The target is a gamma-glutamylcyclotransferase family protein.

Target sequence: MTDRSLPFFVYGTLRPGQRNHAHFLGGHCARIQPAVLPGALLHEGPGYPYLVADPDPRRRVHGELVTVRPGEFAQVLAALDLLEECRPDGSGLYVRRPLPVTVTTADSSTDTGATGTPGPGPTEQVTAWVYLAGPDEAARLRANPAPIASGSWPDPR

Starting minibinder sequence: RLFGRRGRRLSREERERFRRELTEIKEELLEAFKKALEERGVSKEKQEKAVEMAKDLLEIVIELAIEEAETDLGKIVRRMGDAFAIAYVYEVQ

Predicted complex (target, then binder):
Amino acid sequence: MTDRSLPFFVYGTLRPGQRNHAHFLGGHCARIQPAVLPGALLHEGPGYPYLVADPDPRRRVHGELVTVRPGEFAQVLAALDLLEECRPDGSGLYVRRPLPVTVTTADSSTDTGATGTPGPGPTEQVTAWVYLAGPDEAARLRANPAPIASGSWPDPR
Amino acid sequence: RLFGRRGRRLSREERERFRRELTEIKEELLEAFKKALEERGVSKEKQEKAVEMAKDLLEIVIELAIEEAETDLGKIVRRMGDAFAIAYVYEVQ
């Protein structure tokens, strides 16, 4: 396994309470913290959102920072790449990039467990793996944007 | 969802029959994968790790195909191909 062991920033179907969380992340998380990704936009997709980078740092996406339990990173990473159709040659539906996210709430509810390691605090930037729209879909969305104005999926508005 | 929109729900009997069919395909493809790794001279340690990862990922493909009622074998096998590519990159390269 050559990819860095980083937390994942989830903003779509992998969010707690959304349809893929239990199967792919359930039981694998040491920590889940509310977080925001600056410089990005969510767009409507067919039952899931797409995320595209945006040069305006005031554009934000809301989600969670998920830290995988020790020893489980490799299997979780492989399963998520499969789910997201993130191919090694970059040709898939999503691509995965390390990006800075900002934690918005102290992890007092899930951070005290077996690890003994404190999680990142409020306003702390953490590098996380983020799945973004792959190049074909990103180009289409940049040409014809369909933004989710709240920056949250599902859109609470 | 791995395959997109959910199709018509499958009955218990339909699920069992389809799972058996997909499991046979999985076993054939795993065998071919192992043979290809051997022919490429991949070390035994890497072969074992790659085959184990591929097996785990293929089980995910099968479970979600059943749950989502995806019956298009071409789509399912394409995603099985993705599982092998992932396993190869992560355990062999």

Every structure and binding outcome described here is a computed prediction rather than a measurement.

Q: What does L57F/L64A/Y90W, with two swaps in binder helix 2 and one in helix 3, do to the starting design?

A: Predicted affinity falls sharply, so the starting design remains the parent, the design on which the next step builds. In the parent, L57 rests against target A78, A79 and L82, L64 meets target F24, and Y90 hydrogen-bonds to target D3, D81 and R96. The variant cannot be placed reliably on the target, so its contacts are unknown and no single swap can be blamed.

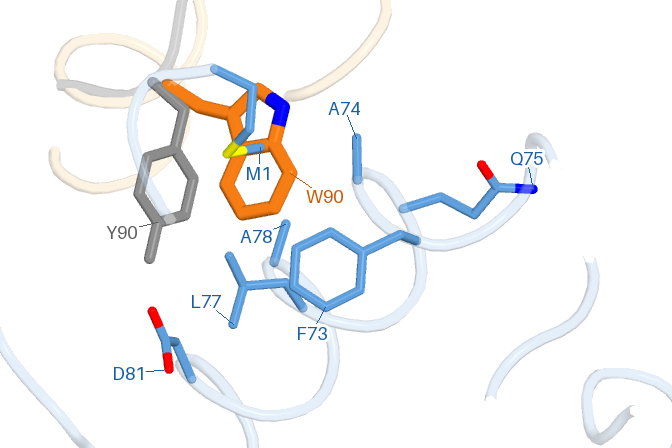
Y90W is laid onto the parent's pose near target M1, L77, A78 and D81, with the old side chain gray, the new one orange and target residues blue. In every panel, a dashed line is a polar contact in that particular model; the discussion ignores those that don't recur across predictions.

Q: How does I60F/D82E/A85F, spread over helices 2 and 3, compare with the parent?

A: It ranks far worse and is dropped. Binder I60 touches target F24 and L82, whereas F60 keeps F24 and trades L82 for H23 and A79. Binder F85 gains contact with target R87, P88 and D89, but lengthening binder D82 to glutamate removes its salt bridge to R87. The new aromatic contacts apparently cannot make up for what is lost.

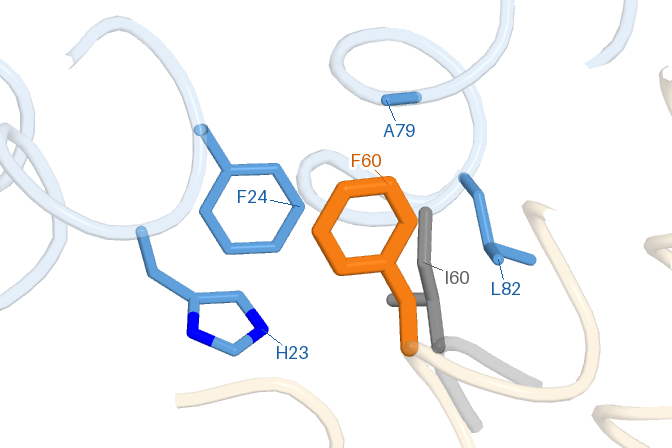
I60F is shown with target H23, F24, A79 and L82.

Q: What follows from L2F/Y90F, in the N-terminal loop and helix 3?

A: Predicted affinity is about unchanged, and the parent stays. Binder F2 covers target L82 and L83 just as leucine does. Binder F90 still lies against target L77 and A78, but without a hydroxyl it loses the hydrogen bonds to D3, D81 and R96. Those bonds may be dispensable, unless the loop swap offsets their loss.

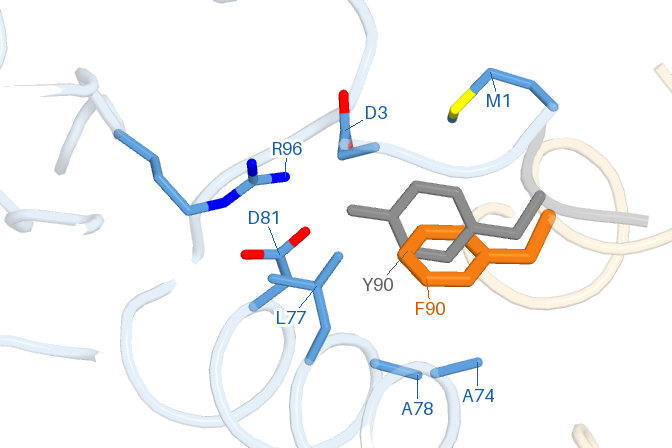
Y90F appears among target D3, L77, A78, D81 and R96.

Q: What happens when D82G removes a side chain from helix 3?

A: The swap is predicted to weaken binding greatly and is not kept. Binder D82 pairs its negative charge with target R87, while glycine hardly reaches that residue. A salt bridge appears between binder R78 and target E85 without rescuing the design. The lost pairing is a likely cause, and glycine may also loosen the helix.

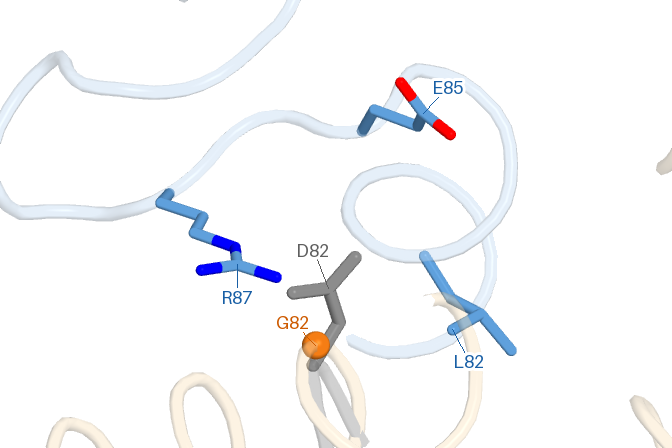
D82G is shown beside target L82, E85 and R87.

Q: And a neutral amide at the same position, D82Q?

A: This is a poorer predicted binder too, though the drop is smaller, and D82 stays. Glutamine avoids the aspartate's closeness to negatively charged target E85, but it only grazes target L82, E85 and R87 and forms no salt bridge. The attraction to R87 seems to be worth more than relief from that repulsion.

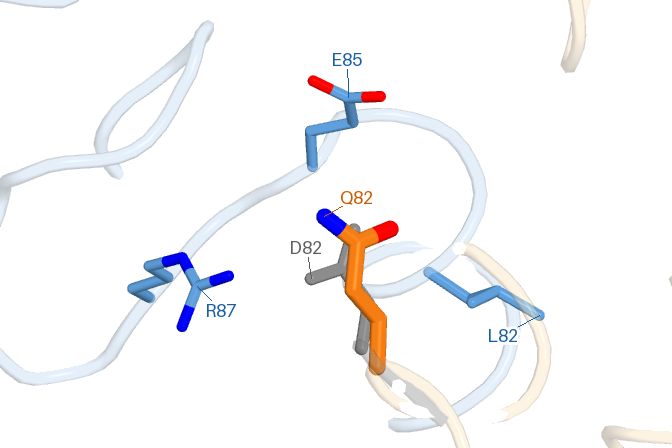
Target L82, E85 and R87 are drawn around D82Q.

Q: How does the design respond to R79W, one turn earlier in helix 3?

A: Its predicted affinity falls steeply, so arginine is retained. Both side chains hydrogen-bond to the backbone of target L82, but tryptophan leans on L82 and gives up arginine's contact with target E85. Binder L2 and I60 also lose touch with L82. The bulky ring may displace its neighbours, and it removes a positive charge beside an acidic residue.

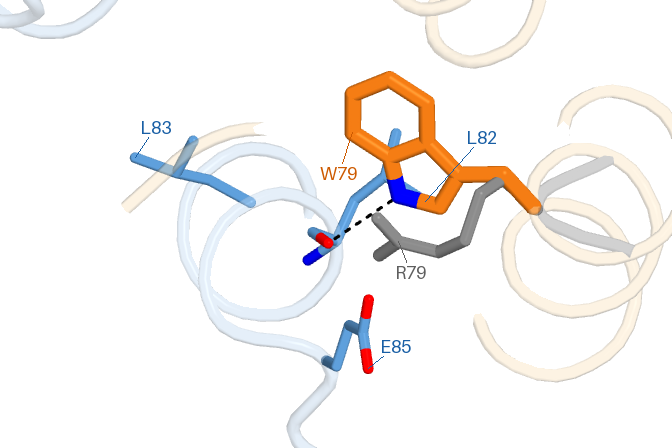
R79W is shown with target L82, L83 and E85.

Q: Does I86L, an exchange of isomers in helix 3, make a difference?

A: Yes, it ranks better and becomes the parent. Binder I86 contacts target A78, D81 and L82, and leucine keeps the last two while exchanging A78 for P88. Binder D82 also no longer sits close to target E85. Leucine branches farther from the backbone and generally suits helices, so either shape or helix stability could account for the gain.

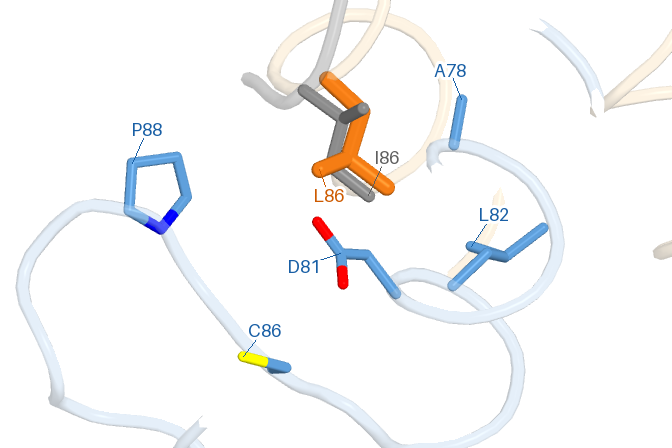
I86L appears with target A78, D81, L82 and P88.

Q: With L86 in place, what is the effect of D82N?

A: Predicted affinity falls a long way, and the swap is discarded. Asparagine is nearly the size of aspartate and hydrogen-bonds to the backbone of target C86, but the salt bridge to target R87 is gone. A new one between binder R79 and target E85 does not compensate. Alongside the glycine and glutamine results, this suggests that charge matters at binder position 82.

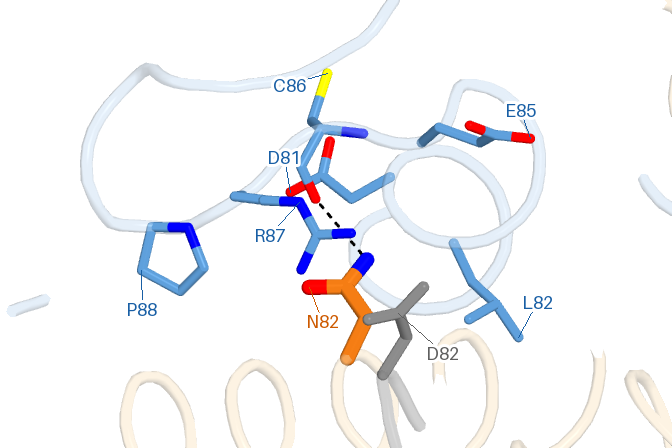
D82N is shown near target E85, C86 and R87.

Q: Where does R1Y/I60G, altering the N-terminus and helix 2, rank?

A: It ranks worse, leaving the parent as it is. Binder Y1 stays against target R19 without arginine's charge repulsion and adds a backbone hydrogen bond with target N20. Binder G60, however, loses isoleucine's contact with target F24 and merely brushes H23. Stripping a hydrophobic side chain from the helix is the more plausible cost, though the swaps are not tested separately.

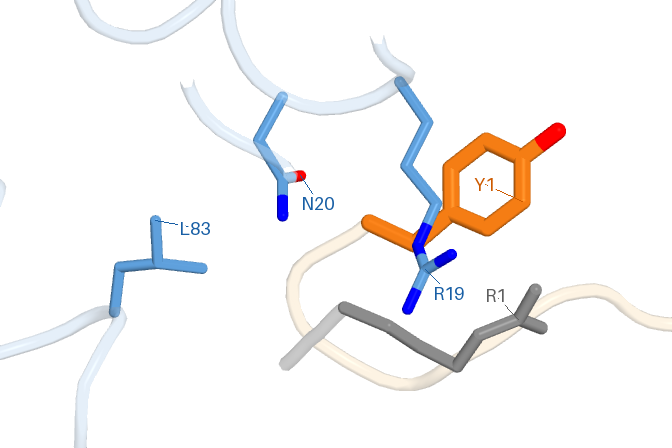
R1Y is drawn with target R19, N20 and L83.

Q: What comes of L57V/V89M, which changes hydrophobic residues in helices 2 and 3?

A: The result is a much poorer predicted binder and is set aside. In the parent, L57 spans target A78, A79 and L82, and V89 touches target P88. No dependable arrangement of the new complex emerges, so contacts cannot explain the drop. As in the first step, this happens in a variant that replaces L57.

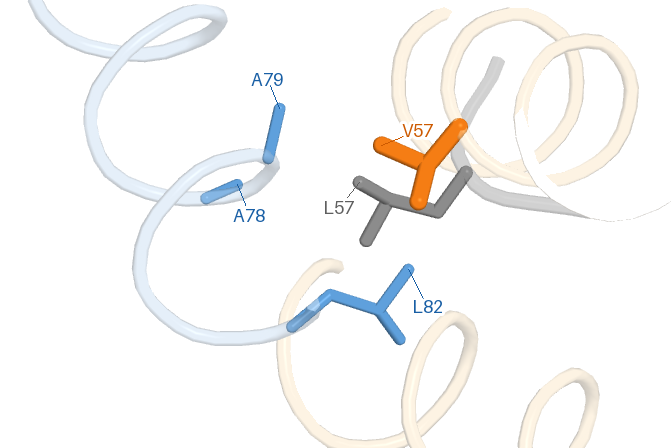
L57V is shown with target A78, A79 and L82.

Q: How does K55E/L64M/V89Y fare, with two swaps in helix 2 and one in helix 3?

A: Predicted affinity rises, and all three swaps are carried forward. Binder Y89 lies against target P88 as valine does, and aromatic rings often stack well on proline. Binder position 55 has no lasting target contact before or after, M64 loses leucine's contact with target F24, and binder I60 regains target L82. These changes do not clearly show which swap helps.

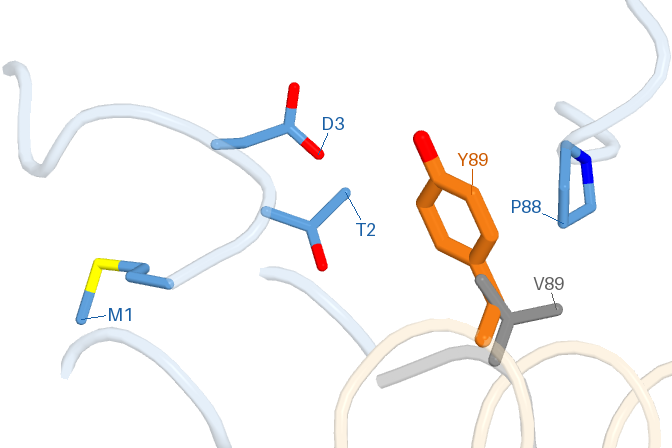
V89Y appears beside target M1, T2, D3 and P88.

Q: What does L57E/Y90F/Q93Y, reaching from helix 2 to the C-terminus, do to this parent?

A: It is predicted to weaken binding severely and is rejected. The variant has no trustworthy placement, so any explanation rests on the parent. There, L57 occupies a nonpolar patch of target A78, A79 and L82, which probably suits a charged glutamate poorly. Y90F also removes a hydrogen-bonding hydroxyl, although that is tolerated in an earlier step, and binder Q93 only skims target T2.

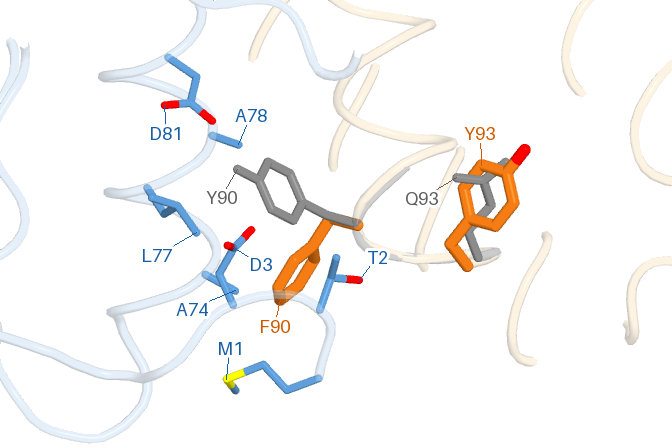
Y90F/Q93Y is laid onto the parent's pose near target T2, D3, L77, A78 and D81.

Q: What is the outcome of I60F/R79I, in helices 2 and 3?

A: The pair ranks far worse and is not adopted. Binder F60 keeps target F24 and A79 but loses L82, as does binder V61. Binder I79 lacks arginine's hydrogen bond to the target L82 backbone and its contact with E85. Both swaps thus reduce contact with the same target leucine, and either could be responsible.

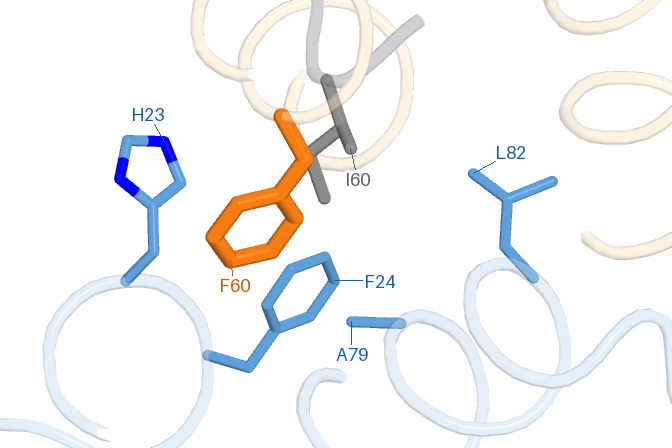
I60F is drawn among target H23, F24, A79 and L82.

Q: Does reworking the N-terminal loop with R1H/G4E/R9G change the prediction?

A: The variant ranks about level with the parent, which is kept. In this parent R1 touches target Y48, whereas H1 rests on target R19 and hydrogen-bonds to it. Binder positions 4 and 9 make no persistent target contact in either design, which may be why such different side chains are tolerated.

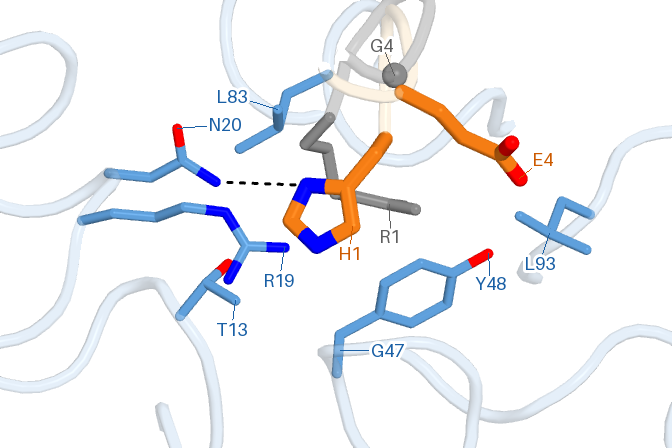
R1H/G4E is shown with target R19, N20, Y48 and L93.

Q: What about M53F/G81E/L86I, which alters helices 2 and 3 and restores an original residue?

A: Predicted affinity falls heavily, and none of the swaps is kept. Binder F53 adds target Q75 to methionine's contact with A78, while binder L57 loses target A79. Binder position 81 stays out of steady contact. I86 shifts from target P88 back to A78, undoing an earlier favorable swap, which plausibly explains part of the decline.

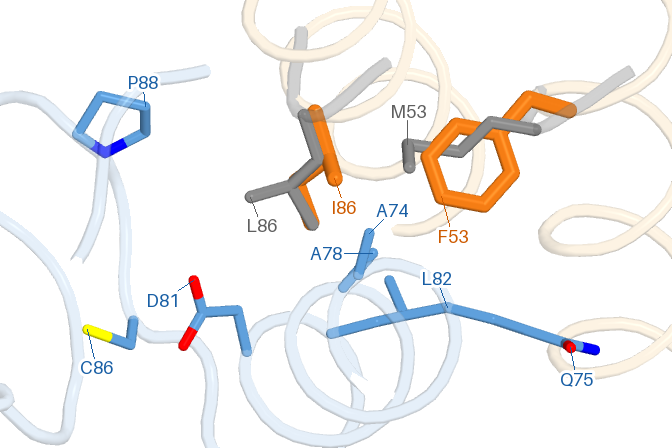
L86I/M53F appears with target Q75, A78, D81, L82 and P88.

Q: How does L86T, in helix 3, perform on its own?

A: It is predicted to bind far worse, so leucine stays. Binder L86 reaches target D81, L82 and P88, while threonine touches only A78, and binder V61 loses target L82 as well. A short, polar side chain that branches next to the backbone seems unable to fill this space.

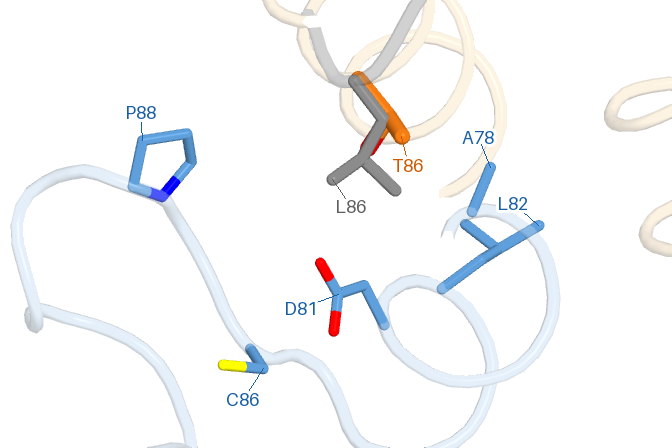
L86T is shown among target A78, D81, L82 and P88.

Q: What happens when L57V/L86I replaces two helical leucines with other aliphatic residues?

A: The design ranks much worse, and both leucines remain. Binder V57 holds target L82 but no longer reaches A78 or A79. I86 again trades target P88 for A78, and binder Y90 loses A78. Hydrophobic character alone appears insufficient, and leucine's reach and shape probably matter at one or both positions.

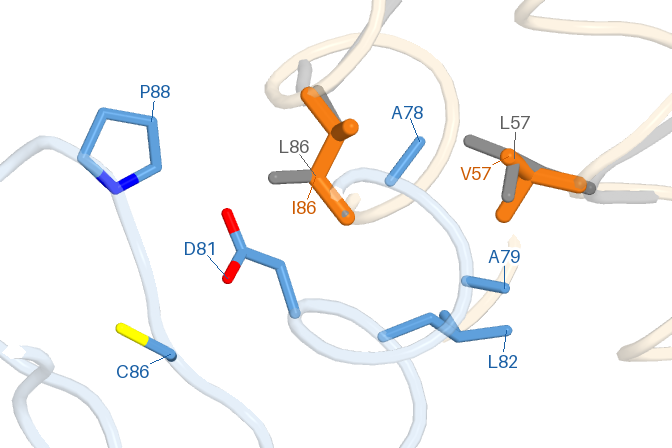
L86I/L57V is drawn with target A78, A79, D81, L82 and P88.

Q: What results from R1P/D56F, at the N-terminus and in helix 2?

A: The pair is predicted to strengthen binding and is carried forward. Binder P1 keeps arginine's contact with target Y48 and adds L93. Binder D56 has no stable target contact, but F56 settles against target Q75 and A79. Each swap adds nonpolar contact, a likely source of the gain, though their shares cannot be separated.

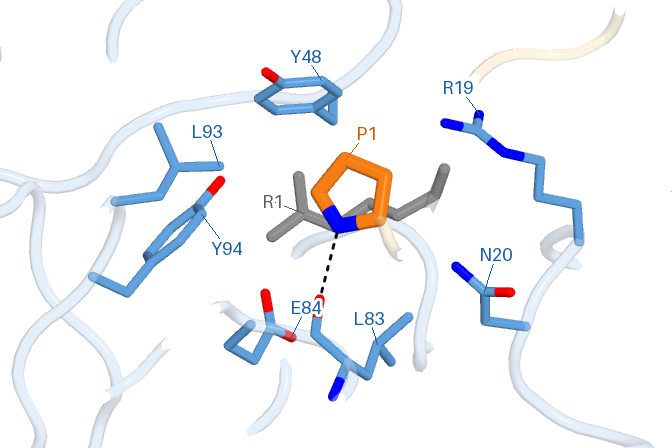
R1P is shown near target R19, Y48, L83 and L93.

That step yields the best design overall, R1P/K55E/D56F/L64M/I86L/V89Y, which ranks far better than the start and has a confidently predicted interface.

Final sequence: PLFGRRGRRLSREERERFRRELTEIKEELLEAFKKALEERGVSKEKQEKAVEMAEFLLEIVIEMAIEEAETDLGKIVRRMGDAFALAYYYEVQ

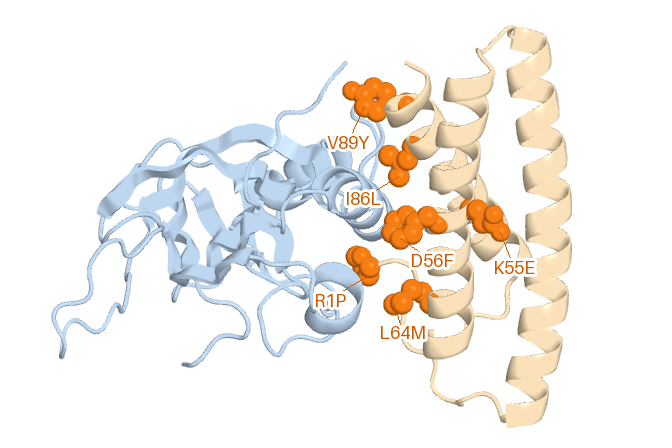
The whole final complex is shown with the target pale blue, the binder pale orange and the side chains that differ from the start as orange spheres.

The predictions favor a binder that surrounds target A78, A79 and L82 with well-fitted hydrophobic side chains. Binder L57 spans all three, I60 links this patch to target F24, L2 and V61 close around L82, and L86 extends to target D81 and P88. Leucine is preferred to isoleucine or threonine at binder position 86. Every variant replacing L57 or I60 ranks lower, though always with other swaps present.

Beside that patch, the predictions favor aspartate at binder position 82 to pair with target R87, and arginine at 79 to meet target E85 and the L82 backbone. Binder position 90 suits an aromatic ring over target L77 and A78, and its hydrogen bonds may be optional. The edges allow more freedom, with P1, F56, M64 and Y89 all arriving in favorable combinations.

The swaps to avoid, by these predictions, are those that neutralize binder D82, put a hydrophobic residue in place of R79, or make L86 small and polar. Changing the size or polarity of L57 or I60 also looks risky, and an extra contact elsewhere does not reliably repay the loss of one at these positions.